Side chains at the interface of a nanobody and a four-helix bundle

The target is a bacterial four-helix bundle protein: MKRSIAYDKAFKFSTRIVKLYKYLCSEKKEFVLSKQILRSGTSIGANLKEGLYGQSKKDFISKLSISLKEAAETEYWIDLLFETDYIEERMAISLKNDLVEIIKILTSSLKTSKNNLENS

The starting binder is a nanobody: QVQLQESGGGLVQPGGSLRLSCAASGFTFRVFYFSWVRQAPGEGREWVSTIYLKPSDTYYADSVKGRFTIARDNVKNTLYLLMDSLKSDDTAVYYCARTRNALSGPQYWGQGTQVTVSS

The predicted pose of the binder on its target:
Amino acid sequence: MKRSIAYDKAFKFSTRIVKLYKYLCSEKKEFVLSKQILRSGTSIGANLKEGLYGQSKKDFISKLSISLKEAAETEYWIDLLFETDYIEERMAISLKNDLVEIIKILTSSLKTSKNNLENS
Amino acid sequence: QVQLQESGGGLVQPGGSLRLSCAASGFTFRVFYFSWVRQAPGEGREWVSTIYLKPSDTYYADSVKGRFTIARDNVKNTLYLLMDSLKSDDTAVYYCARTRNALSGPQYWGQGTQVTVSS
């Protein structure tokens, strides 16, 4: 199985998002925004995993692009949860730092993959 | 209300230095990312530099790399751009911006501060 630093980080991030979902449900009684961030936050790794086992470079580029879209949506939910006092500043900063790391790796991978496709 | 106010622009000779400041208010500064963007007369806006949440997590356009330094002060809620070795090509209005997310460009903008590099 091909090792991916991006996937490893995305999976770890997903486990944090599941814990956040449980916290929002149990401690904050928030059941709507929590589902939104759960879906988008866990989809980053899911789409990346699917792309790593895709049959073509085009499949990989497609799944990588979807993962980036989900990452952008997840950041929006983090900001909203912070601005509406569902999560504390320290949690928002920690989650966004993890997410920025993932986004930078995926953006670099996407650019490289698109360049390689165009030159092939 | 999100407010960003730039200052520190002016007229400077080639090779000179300036420090731009951007005072932020109306939001929790340390939770967001910031960029400097510039616009030369008759041209579109050009990304200059971005700083993420970690002070060391900085990125620069190739045209300014090695000459400009972005910094943030999370206590004073202030963003800085230290500009060294200025060239005529650096003449522009410089804008401080809050970035919506790590993928998107600036969401909120200041009024800008004029930097003119002329002999």

The site lies on the target's helices. The binder's CDR1 loop reaches from target Phe82, Glu89 and Ile93 across to Glu75, Lys96 and Val100. CDR2 follows the target from Ile93 to Lys104, and CDR3 meets target Leu68, Ala72, Glu75 and Ile103. Residues are numbered sequentially along each chain, not by an antibody scheme.

All the structures and effects here are computed predictions, assessed at the interface rather than measured. Each step makes one edit to the incumbent, the best binder so far.

What happens with lysine in place of Tyr33, in CDR1?

Prediction: The variant is predicted to bind far worse. Tyr33 hydrogen-bonds to target Glu75 and rests against target Lys96 and Val100. Lysine might seem a natural partner for a glutamate, but it cannot be placed reliably in the model, so there are no new contacts to compare. Losing the ring and its hydroxyl is a plausible cause.

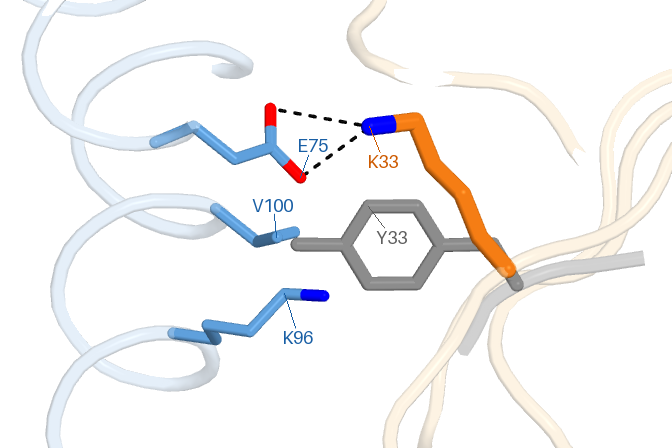
Lysine (orange) in place of Tyr33 (gray), with target Glu75, Lys96 and Val100 in blue. In every panel, a dashed line is a polar contact in that particular model; only those that persist from model to model count as bonds in the text.

What about glycine in place of Asn101, in CDR3?

Prediction: Predicted affinity increases, and Gly101 is carried forward. Asparagine lies against target Glu75, whereas glycine only grazes it, and binder Leu103 loses its contact with target Ala72. These losses do not explain the gain. Glycine may let the loop adopt a more comfortable backbone shape.

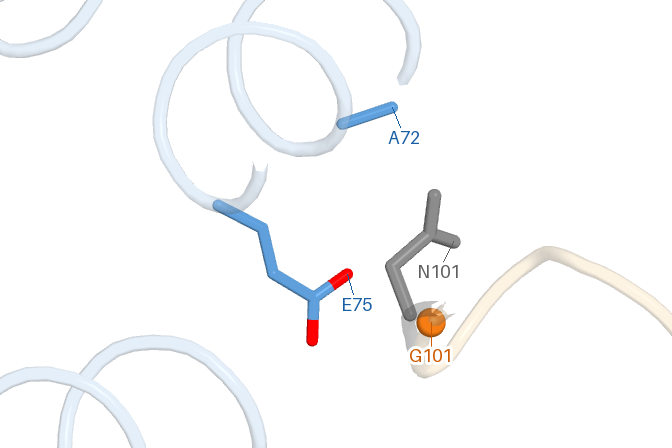
Glycine in place of Asn101, with target Ala72 and Glu75.

Next door, how does asparagine fare in place of Ala102?

Prediction: The edit is predicted to be damaging. Ala102 hydrogen-bonds through its backbone to target Glu75 and sits against target Ile103. Asparagine only brushes these two and target Ala72. Binder Gly101 picks up a backbone bond to Glu75, but the larger, polar side chain seems to unseat position 102.

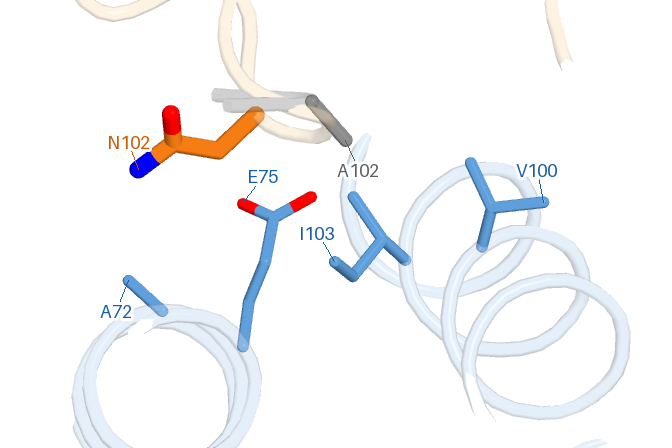
Asparagine in place of Ala102, with target Ala72, Glu75, Val100 and Ile103.

What does arginine do in place of Tyr33?

Prediction: Predicted affinity decreases sharply. Arginine forms a salt bridge with target Glu75 but gives up the tyrosine's packing against that residue, Lys96 and Val100. Binder Phe32 gains a contact with target Asp79, while binder Leu53 and Leu103 lose target Asn97 and Ile103, respectively. A matched charge apparently cannot repay the loss of a well-seated ring.

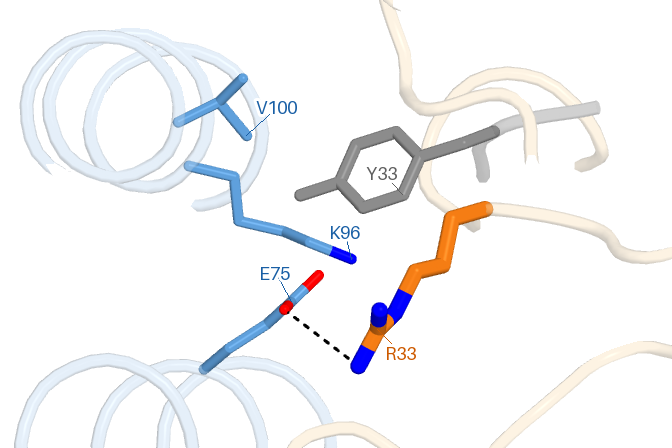
Arginine in place of Tyr33, with target Glu75, Lys96 and Val100.

And tryptophan in place of Leu103, in CDR3?

Prediction: The edit is predicted to be tolerated, without gain, so the incumbent stays. Leucine contacts target Leu68 and Ile103. Tryptophan keeps only Leu68, and binder Val31 loses touch with target Glu89. A bigger hydrophobic side chain does not necessarily reach more of the target.

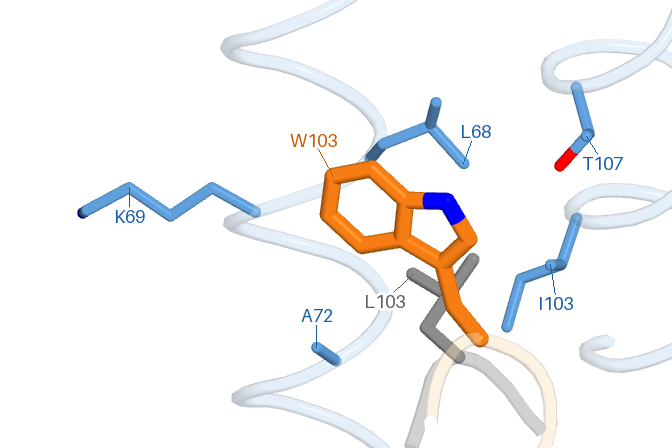
Tryptophan in place of Leu103, with target residues including Leu68, Ala72 and Ile103.

What follows from threonine in place of Val31, in CDR1?

Prediction: This variant is predicted to bind worse. Threonine keeps valine's contacts with target Phe82 and Ile93 and the backbone hydrogen bond to target Lys96, but loses target Glu89. The two side chains are similar in shape, with a hydroxyl replacing a methyl, so the likely cost is a polar group beside a hydrophobic patch.

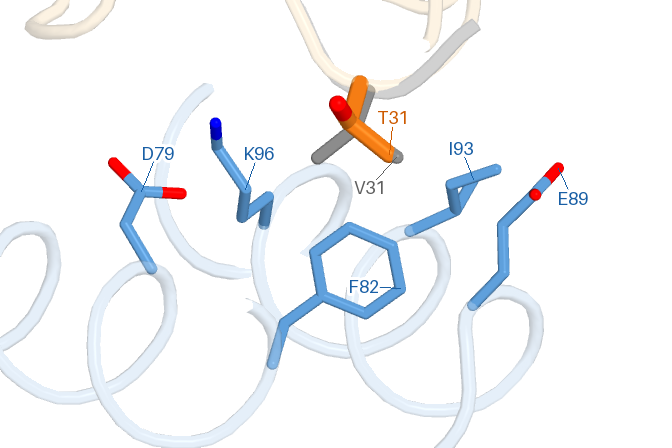
Threonine in place of Val31, with target Asp79, Phe82, Glu89, Ile93 and Lys96.

Over in CDR2, how does phenylalanine do in place of Leu53?

Prediction: Predicted affinity is about unchanged, and leucine stays. Either side chain lies against target Ile93, Lys96 and Asn97. With the ring present, however, binder Arg30, Tyr33 and Lys54 lose their respective contacts with those same residues. Whatever it adds may be offset by what its neighbours give up.

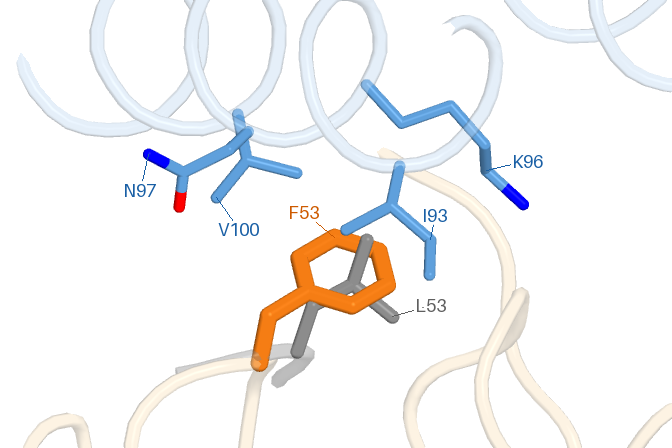
Phenylalanine in place of Leu53, with target Ile93, Lys96, Asn97 and Val100.

What comes of proline in place of Tyr52, also in CDR2?

Prediction: The edit is predicted to be severely damaging. Tyr52 lies across target Val100 and Lys104, where an aromatic ring suits both the valine and the lysine's hydrocarbon stem. Proline makes no lasting contact with the target, and its constrained backbone may also distort the loop.

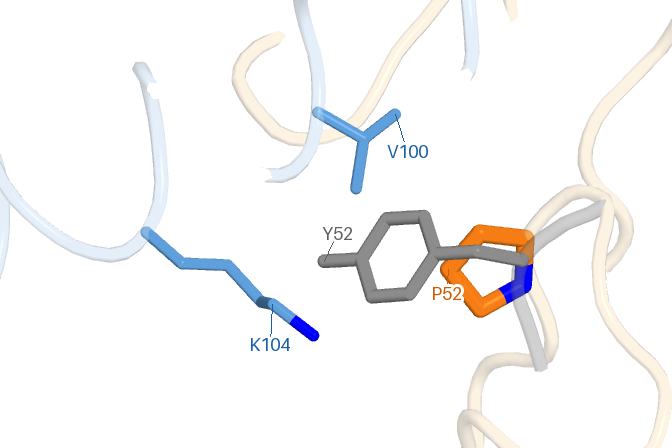
Proline in place of Tyr52, with target Val100 and Lys104.

Further along CDR2, what about isoleucine in place of Tyr59?

Prediction: The variant is predicted to bind about as well, and the incumbent stands. Tyrosine leans on target Lys104, while isoleucine finds no consistent partner, and binder Arg30 loses target Ile93. The contact from position 59 seems to be worth little.

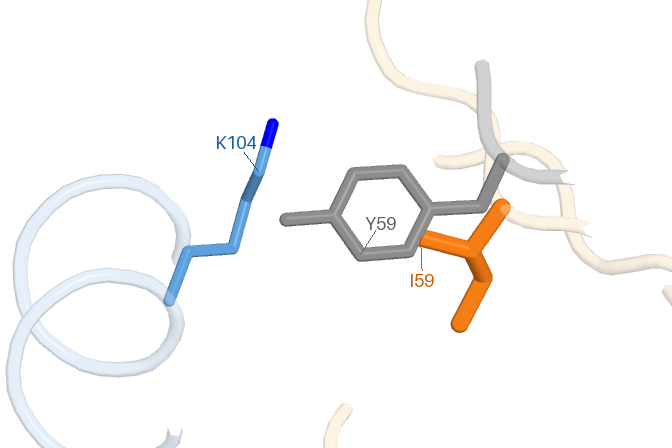
Isoleucine in place of Tyr59, with target Lys104.

Back in CDR3, what does leucine do in place of Ala102?

Prediction: Predicted affinity decreases. Leucine retains the backbone bond to target Glu75 and the contact with target Ile103, and it also reaches target Val100, so the contacts alone do not account for the result. Since asparagine is also disfavored here, space may be tight whatever the polarity.

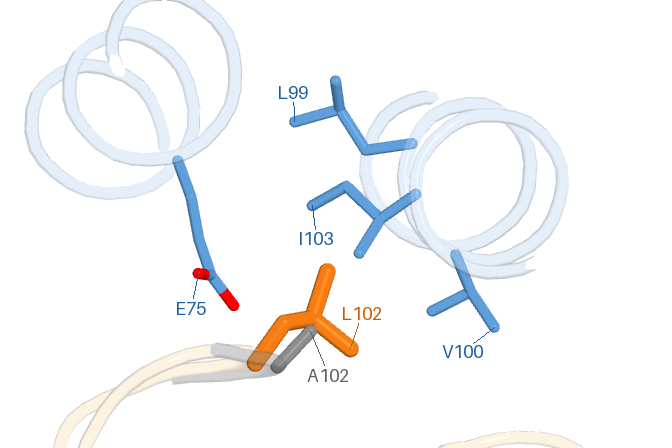
Leucine in place of Ala102, with target Glu75, Leu99, Val100 and Ile103.

What happens with aspartate in place of Gln107, near the end of CDR3?

Prediction: The edit is predicted to be advantageous, and Asp107 joins Gly101 in the incumbent. Neither glutamine nor aspartate holds a contact with the target. Elsewhere, binder Arg100 now settles against target Asp79 and Glu83, forming a salt bridge with the latter, while binder Val31 loses target Glu89 and its backbone bond to target Lys96. The benefit looks indirect, perhaps because aspartate helps orient the arginine toward this acidic patch.

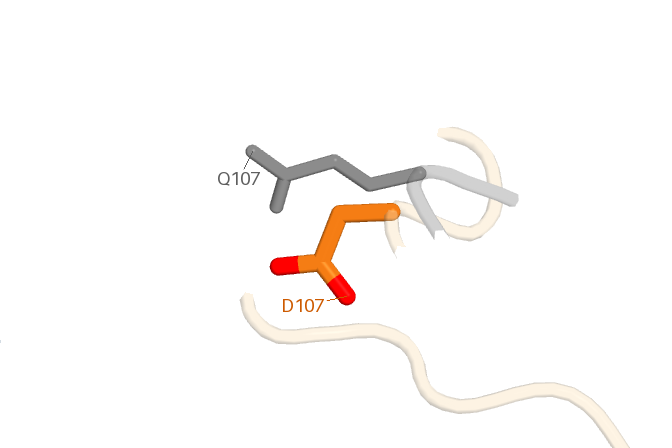
Aspartate in place of Gln107, with no target residue near enough to be drawn.

How does tryptophan fare in place of Tyr33?

Prediction: The design is predicted to bind much worse. Of the tyrosine's target partners, Glu75, Lys96 and Val100, tryptophan keeps only Val100, and the hydrogen bond to Glu75 is gone. Binder Val31 does regain its backbone bond to target Lys96. Being aromatic appears insufficient here without the right size and a well-placed hydrogen-bond donor.

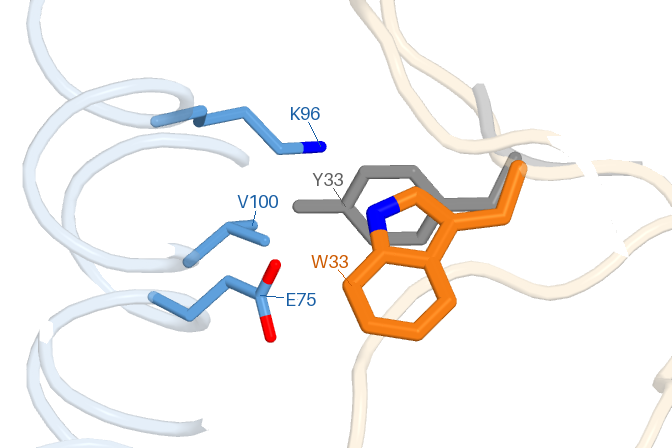
Tryptophan in place of Tyr33, with target Glu75, Lys96 and Val100.

And asparagine in place of Tyr33?

Prediction: Predicted affinity decreases steeply. Asparagine holds none of the tyrosine's contacts, probably because it is too short to fill the space. Binder Val31 again recovers its bond to target Lys96, but binder Arg30 and Arg100 lose packing against target Glu89 and Glu83, respectively.

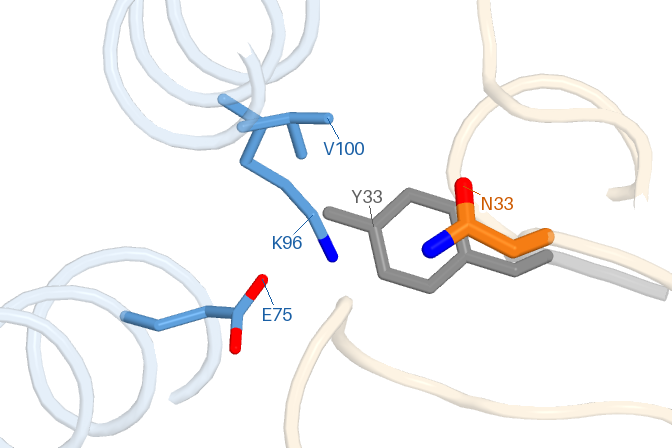
Asparagine in place of Tyr33, with target Glu75, Lys96 and Val100.

What does phenylalanine do in place of Gly101?

Prediction: The variant is predicted to bind better and becomes the incumbent, carrying Phe101 and Asp107. Where glycine only skims target Glu75, the ring lies against Glu75, Tyr76 and Asp79. Binder Arg100 also gains a salt bridge with target Asp79. Both changes plausibly contribute. Glycine's earlier advantage over asparagine therefore need not mean that space is short: asparagine may simply suit this spot poorly.

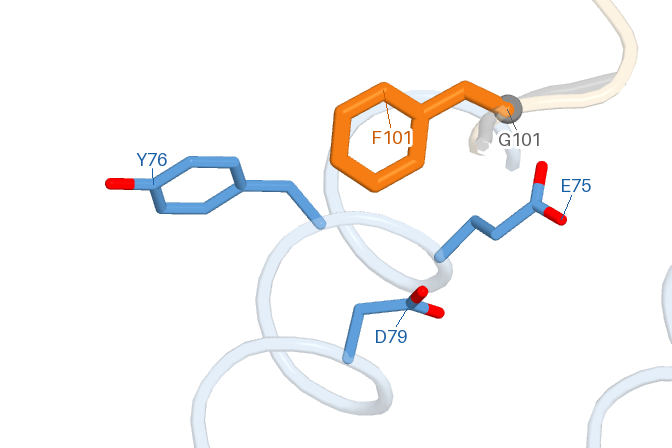
Phenylalanine in place of Gly101, with target Glu75, Tyr76 and Asp79.

What about arginine in place of Tyr52?

Prediction: The edit is predicted to be damaging. Arginine preserves the contact with target Val100 but loses target Lys104, whose positive charge may repel it. Together with the proline result, this suggests that position 52 does best when it covers both residues.

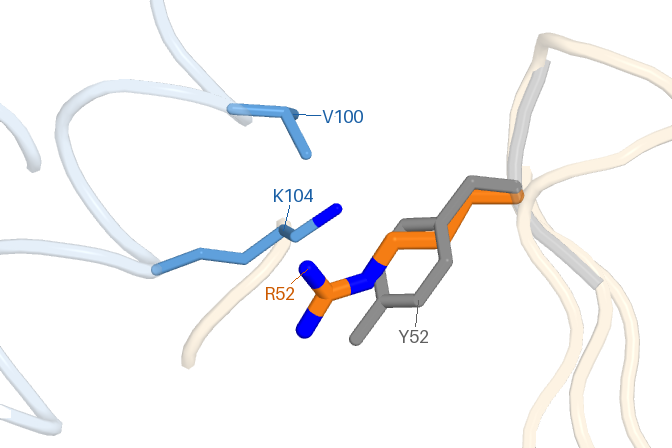
Arginine in place of Tyr52, with target Val100 and Lys104.

With Phe101 now in the binder, what comes of asparagine in place of Tyr33?

Prediction: Once more the variant is predicted to bind far worse. This time asparagine keeps the hydrogen bond to target Glu75, but the tyrosine's packing against Glu75 and Val100 is lost. Other contacts shift both ways: binder Phe101 reaches target Ile103, for example, while binder Tyr59 loses a hydrogen bond to target Lys104. The bond to Glu75 seems not to be enough without the ring.

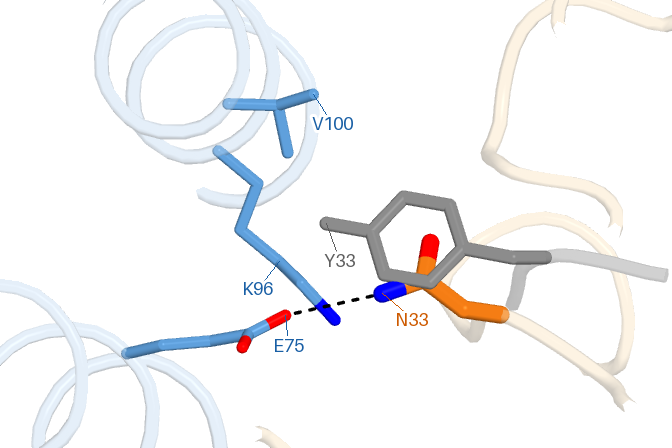
Asparagine in place of Tyr33, shown with target Glu75, Lys96 and Val100.

How does glutamate fare in place of Tyr59?

Prediction: The edit is predicted to be tolerated, with no advantage, and tyrosine stays. In this incumbent, Tyr59 both rests on target Lys104 and hydrogen-bonds to it. Glutamate hardly reaches the lysine, despite its opposite charge. As with isoleucine, little seems to depend on this contact.

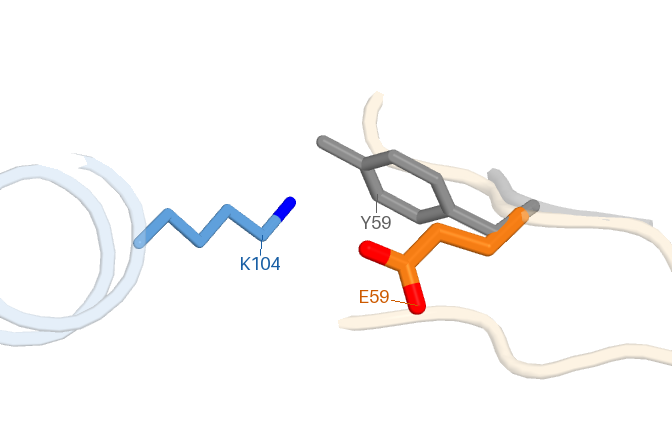
Glutamate in place of Tyr59, with target Lys104.

The best design overall has phenylalanine in place of Asn101 and aspartate in place of Gln107. It is predicted to bind far better than the start, and its interface is modelled with confidence.

Its sequence is: QVQLQESGGGLVQPGGSLRLSCAASGFTFRVFYFSWVRQAPGEGREWVSTIYLKPSDTYYADSVKGRFTIARDNVKNTLYLLMDSLKSDDTAVYYCARTRFALSGPDYWGQGTQVTVSS

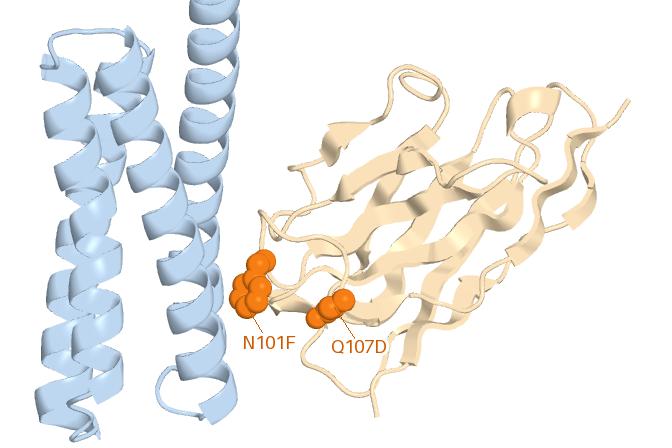
The whole final complex, with the target in pale blue, the binder in pale orange and the side chains that differ from the start as orange spheres.

What, then, does this target want from a binder? The predictions favor tyrosine at binder position 33 above all, with a hydrogen bond to target Glu75 and a ring against target Val100. Lysine, arginine, tryptophan and asparagine are all strongly disfavored there. They also favor tyrosine at position 52, spanning target Val100 and Lys104, over arginine and especially proline.

In CDR3, the predictions favor phenylalanine at 101 against target Glu75, Tyr76 and Asp79, followed by a small alanine at 102 whose backbone bonds to Glu75. They favor aspartate at 107, apparently because it helps binder Arg100 engage target Asp79 and Glu83. In CDR1, nonpolar valine at 31 suits target Phe82 and Ile93.

Binder positions 53 and 103 accept the larger aromatic residues tried, and position 59 accepts quite different side chains, all without predicted gain. The things to avoid, on these predictions, are added bulk at 102, a polar group at 31, and trading the packed ring at 33 or 52 for a charge or a lone hydrogen bond.